The target is a sulfurtransferase from a Poribacteria bacterium.

Target sequence: MKTPMDLVLEAKQEIPEVSVDELKGKLDRDDNLVLIDVREGEEFSQGCIPSAIHMSRGTLEFQIGSQVPNQDQEIVLYCAAGARSLLAAQSLEKMGYKSLFSVEGGFRQWLDEGYEVASVEY

Starting antibody Fv, numbered sequentially along each chain: VH: QVQLQQSAAELARPGASVKMSCKASGYKKPTRNSHWVKQRPGQGLEWIGYIFLGNGETEYNQNFKDKTTLTADKSSSTAYMQLNSLTSEDSAVYYCARKENAIYFAYWGQGTLVTVSA VL: DIVLTQSPASLAVSLGQRATISCRASESVEFDYLYFLNWFQQTPGQPPKLLIYGALLLASGVPARFSGSGSGTDFSLNIHPMEEDDTAMYFCQQYKNLPLTFGGGTKLEIK

The two are predicted to dock like this:
């Protein structure tokens, strides 16, 4: 029987990851990417990575098509620590998105590096 | 590759202070947290705290807050730890360690031996 | 503080056999479905060397005969087959909560 961790480890073999430092560099250069926060709404409302678009994992597949219609668009996904975003990226890969990255360490690591946090207004 | 070079061994008297250094090289982004760990002879490991080289922010293990002062020079990618009011219990090897993104303590310095003798 | 209790304190294993070292945490080291637990090897006079991170993941350059397992509060380091170079102290360490804490260590030797 597979555990949730078994699924995460399988996803790590399939989905490329970026560090929070790599992501910070991409954002500072204003690279052409879409940054998606797949955490729950309560998590997002308490702070997020600047420029992130919120699409909770539970609704991601239903929102992504209208928000990111170009399946060649570079998409970077993050969650709290990097597990949920790997699984989310696998789901988008099945939909035909071709340039997907998950943030290793997630928002927890972003905070630990002392990087800027955006406030979310209701 | 990434290397952490620590300063030489210190011999000190009780009540004195010592300041040791940990210089990083080979990092593309030199502003990462520098962690410090104490190991007394034949003993386990105790986390002392860290300093974020980018802005000088620190976190201390409460057991070391009055004993240690962490500082940094980000231009040289060097972290410093000062030990105050030395006692024989401070005789130990002190390591610096740094993480690679979310992988804690991927890199270790060689250690600085501090010997406190009456 | 999260207290890590290692067992056994000392272990002797015949060359080529399996060594198993246990680490028990006083509370869960899980955050967001990941485990924040490391394993280190330390030979005398050397700094600790990272073997396993995230409880399960092999660090770069570490031989595949090392493996980690466990969940929640109970974790193990396995070495199979045991080789001469594996004589060392082994420590678990949690990085879920500050202060970061280490287990008391397990001395591993060839029987």

All structures and binding effects described here were predicted, not measured.

The first mutant changed N to T at position 101 and A to Q at position 102 in heavy CDR3. Heavy N101 had touched target S19 and hydrogen-bonded with V20, E104 and Q109, while heavy A102 rested against Q109. Predicted affinity fell sharply. No reliable binding pose emerged, so the starting design remained the baseline. Threonine may have lacked the reach, or glutamine the room.

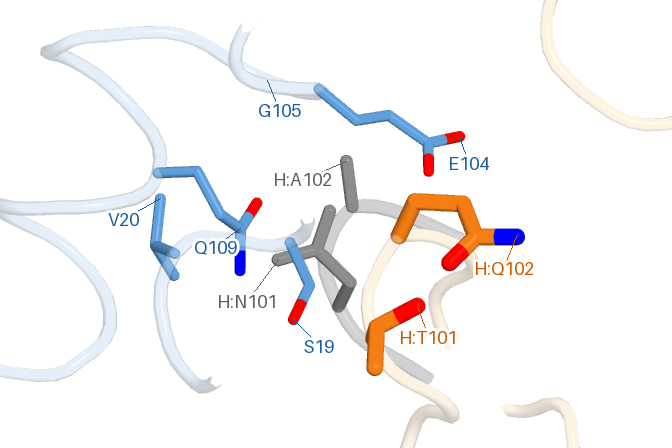
Heavy N to T at 101 and A to Q at 102 near target S19, V20, E104 and Q109, with old side chains gray, new ones orange and target residues blue. Dashes in these pictures mark polar contacts in a single prediction; the description keeps to bonds found in a majority of the models.

Next came Y to R at position 35 and F to Y at position 36 in light CDR1, where the old rings lay against target M5 and R108, respectively. The computed verdict was strongly unfavorable. The mutant could not be placed with confidence and was dropped. A charged arginine may have been a poor partner for oily M5, though the mutations were not separated here.

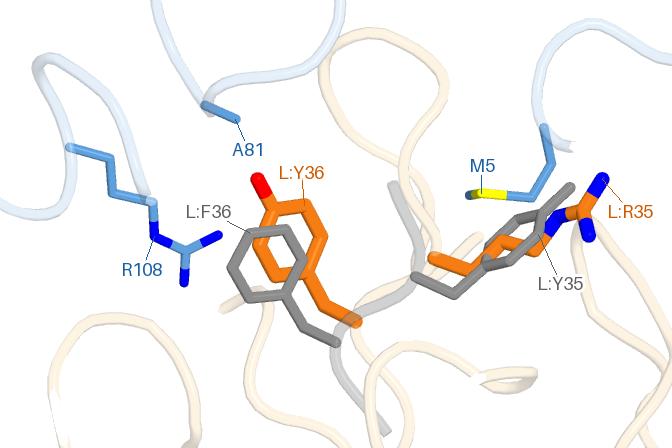
Light Y to R at 35 and F to Y at 36, with target M5, A81 and R108.

Heavy R32, in CDR1, formed salt bridges with target D21 and E113. Changing R to F at position 32 was paired with N to D at heavy position 101. Modelled binding weakened greatly. The pose became uncertain, and neither mutation was kept. Both made the binder more negative opposite an acidic surface, a plausible cause.

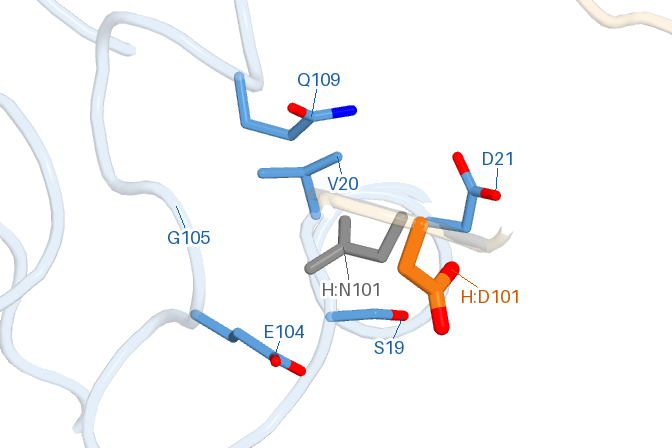
Heavy N to D at 101, near target S19, V20, D21, E104 and Q109.

The following mutant combined Y to H at heavy position 104 with D to G at light position 32. The tyrosine had hydrogen-bonded to target D112, while the aspartate sat against A80 and A81, bonding to the A81 backbone and pairing with R84. The pair brought a large predicted loss of affinity. It left no trustworthy pose and was discarded. Glycine could not form the salt bridge, and histidine may have fallen short of D112.

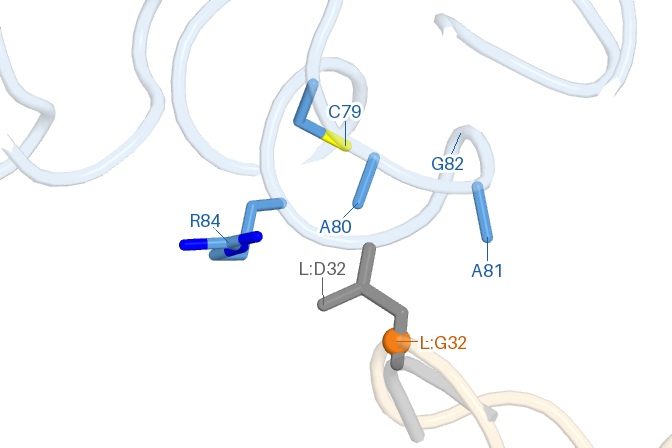
Light D to G at 32, beside target A80, A81 and R84.

Light Y95, in CDR3, hydrogen-bonded to target R108 through its backbone. After Y to D at position 95, the modelled complex was much less stable. Its arrangement was unclear, and tyrosine stayed. A backbone bond does not explain this, but the ring may have supported the neighboring loops.

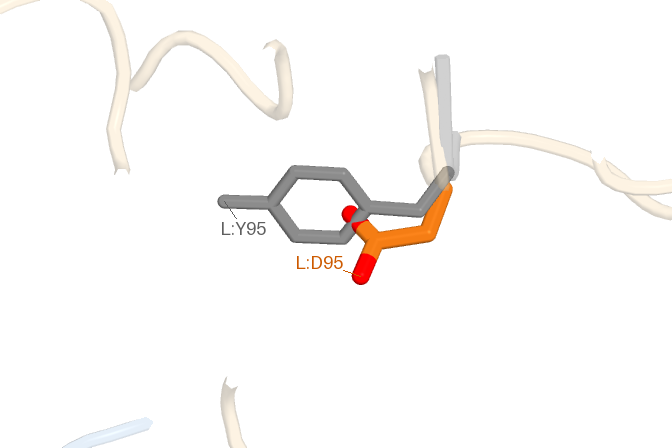
Light Y to D at 95, with no target residue close enough to draw.

Then came K to R at heavy position 99 and D to E at light position 32, whose original residues formed salt bridges with target D112 and R84, respectively. This was a big predicted step backward. With no dependable pose, the baseline stood. Both charges were preserved, suggesting that length or shape mattered at one site or both.

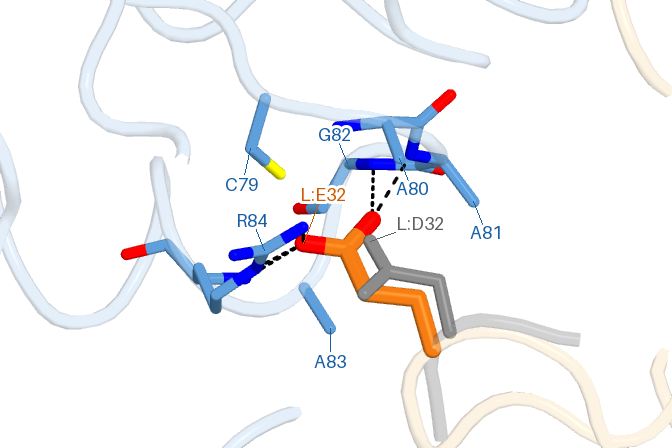
Light D to E at 32, beside target A80, A81 and R84.

In heavy CDR2, F to N at position 52 replaced a ring that leaned on target E113. Predicted affinity increased. The asparagine hydrogen-bonded to the E113 backbone, although heavy N101 lost its bond to Q109. A small amide probably suited this polar spot better than a hydrophobic ring, and the mutant became the baseline.

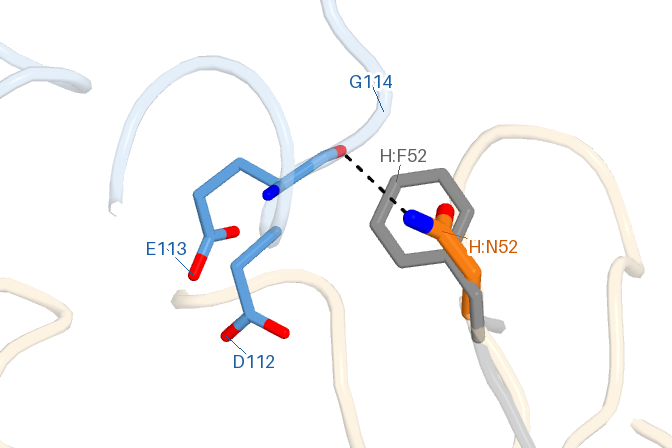
Heavy F to N at 52, near target D112, E113 and G114.

F to Y at light position 36 then returned alone, at the ring touching target R108. The prediction was favorable. Tyrosine kept that contact, heavy N101 regained its bond to Q109, and light Y95 lost its bond to R108. The more polar ring may have suited arginine better. It was carried forward, and cast suspicion on light R35 in the earlier pair, although the baseline had since changed.

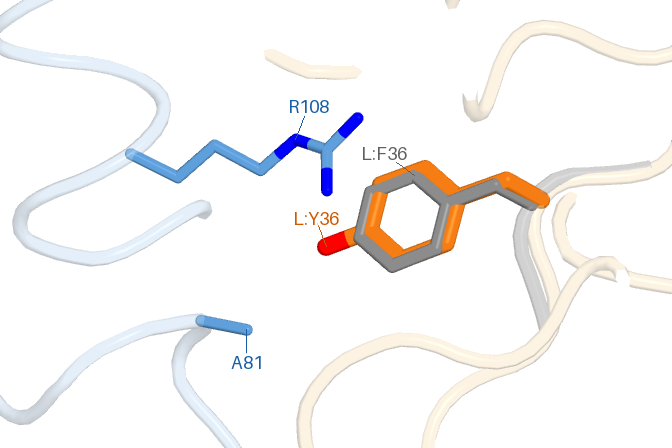
Light F to Y at 36, with target A81 and R108.

By now, heavy R32 lay against target Y115. With R to E at position 32, modelled binding weakened. The glutamate sat near target D21, and heavy N33 and N52 lost their bonds to the backbone of D112 and E113. Repulsion between the acids probably disturbed the loops, so arginine remained.

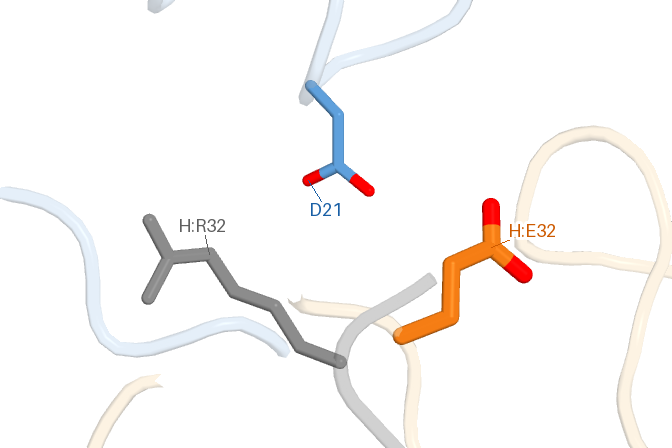
Heavy R to E at 32 near target D21, with the old binder overlaid on the new pose.

Another mutant changed R to N at heavy position 32, plus T to S at heavy position 31, which had no steady target contact. It showed a predicted gain in affinity. The serine hydrogen-bonded to target E113, and the asparagine engaged both that residue's backbone and its side chain. Heavy N33 gained a bond to D112, heavy K99 to Q109 and light Y95 to R108, while heavy K99 lost a salt bridge with E113 and heavy Y104 its bond to D112. Short polar side chains seemed to fit closely around E113, and both joined the baseline.

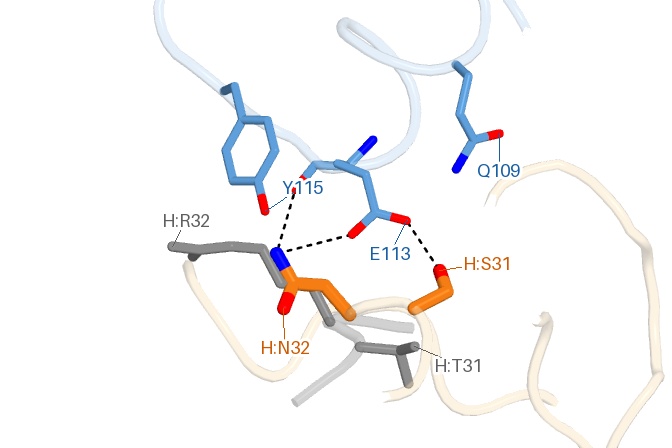
Heavy T to S at 31 and R to N at 32, with target Q109, E113 and Y115.

N to L at heavy position 32 then replaced the amide bonded to target E113. The computed complex was less stable. Leucine held E113 only through its own backbone, and bonds from heavy N33, K99 and N101 disappeared despite new contacts from heavy A102 and I103. Similar size apparently could not substitute for hydrogen bonding, so asparagine stayed.

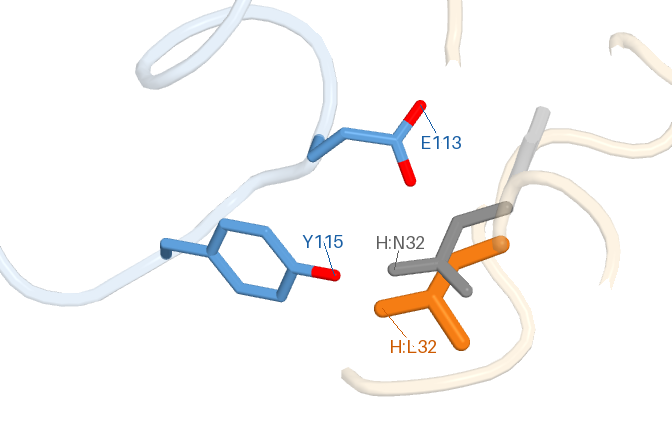
Heavy N to L at 32, near target E113 and Y115.

In the light chain, D to E at position 32, facing target A80, A81 and R84, was combined with L to I at position 56, a CDR2 residue touching M5. This was a predicted step back from the baseline. Isoleucine touched both M5 and L9. Glutamate kept the R84 salt bridge, but lost the A81 backbone bond and approached target E43. That likely repulsion made the longer acid the main suspect, and neither mutation was retained.

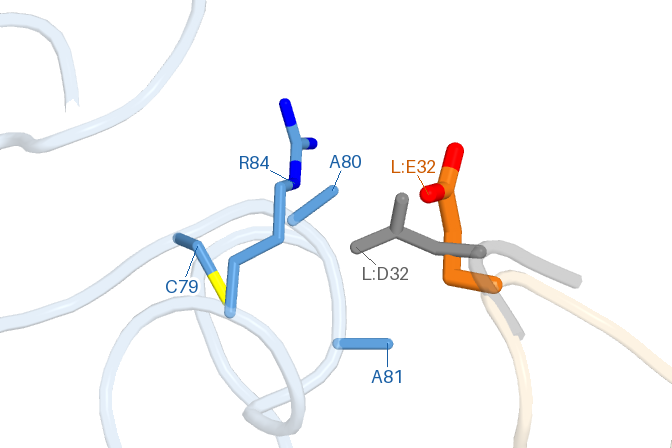
Light D to E at 32, with target C79, A80, A81 and R84.

G to L at heavy position 54, which had no consistent target contact, came with F to Y at light position 31, whose ring touched target A80, A81 and R108. Predicted affinity rose. Leucine reached target Y115 and tyrosine kept the old ring's contacts, while heavy S31 lost its bond to E113. The added hydrophobic contact may have helped, though either mutation could have been responsible. Both were carried forward.

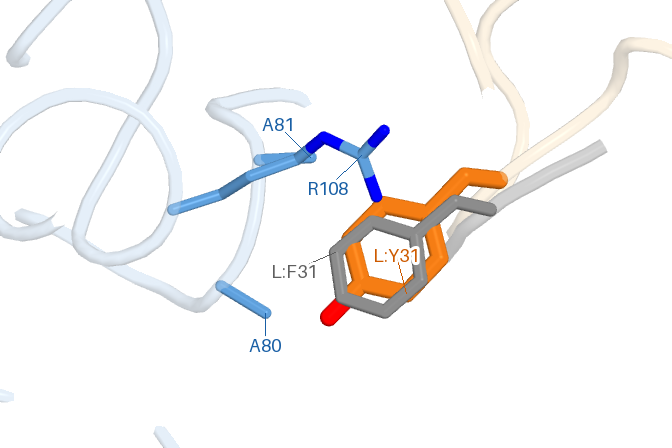
Light F to Y at 31, against target A80, A81 and R108.

A to S at heavy position 102, beside target Q109, was paired with L to V at light position 34, which touched A81 and A83. The computed effect was roughly neutral. Serine added hydrogen bonds with Q109 and E113, but the shorter valine lost A83, and light D32 slipped off A81. Gains and losses may have cancelled, and the baseline was unchanged.

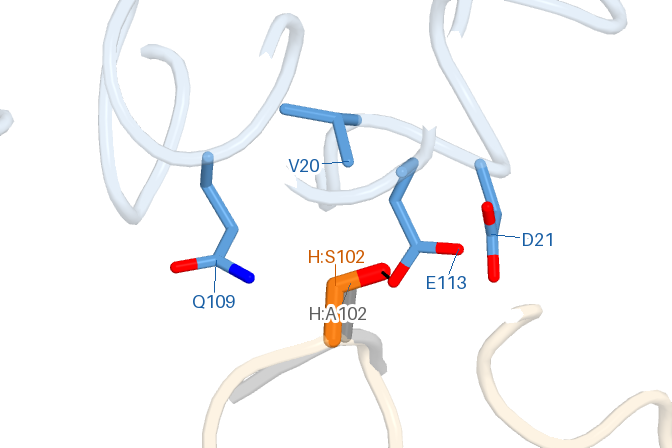
Heavy A to S at 102, near target Q109 and E113.

The best design therefore carried heavy S31, N32, N52 and L54 with light Y31 and Y36. It was predicted to bind far better than the start, with a confidently modelled interface.

Final sequence: VH: QVQLQQSAAELARPGASVKMSCKASGYKKPSNNSHWVKQRPGQGLEWIGYINLLNGETEYNQNFKDKTTLTADKSSSTAYMQLNSLTSEDSAVYYCARKENAIYFAYWGQGTLVTVSA VL: DIVLTQSPASLAVSLGQRATISCRASESVEYDYLYYLNWFQQTPGQPPKLLIYGALLLASGVPARFSGSGSGTDFSLNIHPMEEDDTAMYFCQQYKNLPLTFGGGTKLEIK

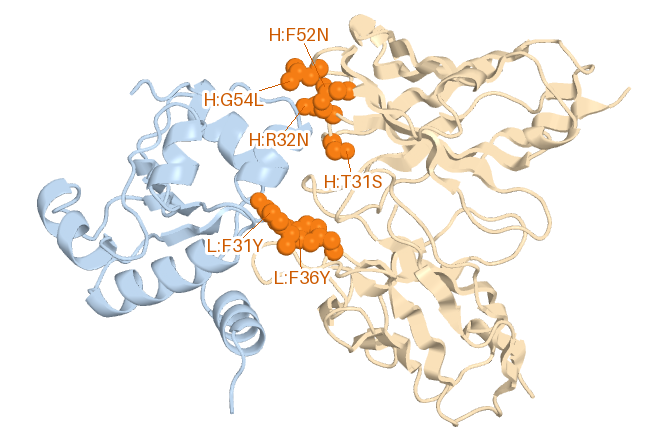
The final complex, with the target pale blue, the binder pale orange and mutated side chains as orange spheres.

The predictions favored a binder that met target D112 and E113 with neutral hydrogen-bonding side chains, namely asparagines at heavy 32, 33 and 52, backed by lysine at heavy 99. Heavy K29 paired with target D21, heavy N101 and A102 touched S19 and Q109, and heavy L54 covered Y115. In the light chain, the favored arrangement put tyrosines at 31 and 36 against target R108, a short aspartate at 32 opposite R84, and hydrophobic side chains at 34, 35 and 56 over A81, A83 and M5.

The predictions argued against glutamate or leucine at heavy 32 and aspartate at light 95. Less certainly, because these mutations came in pairs, they also discouraged arginine at light 35 or heavy 99, lengthening or removing the light 32 side chain, and replacing heavy N101 or Y104.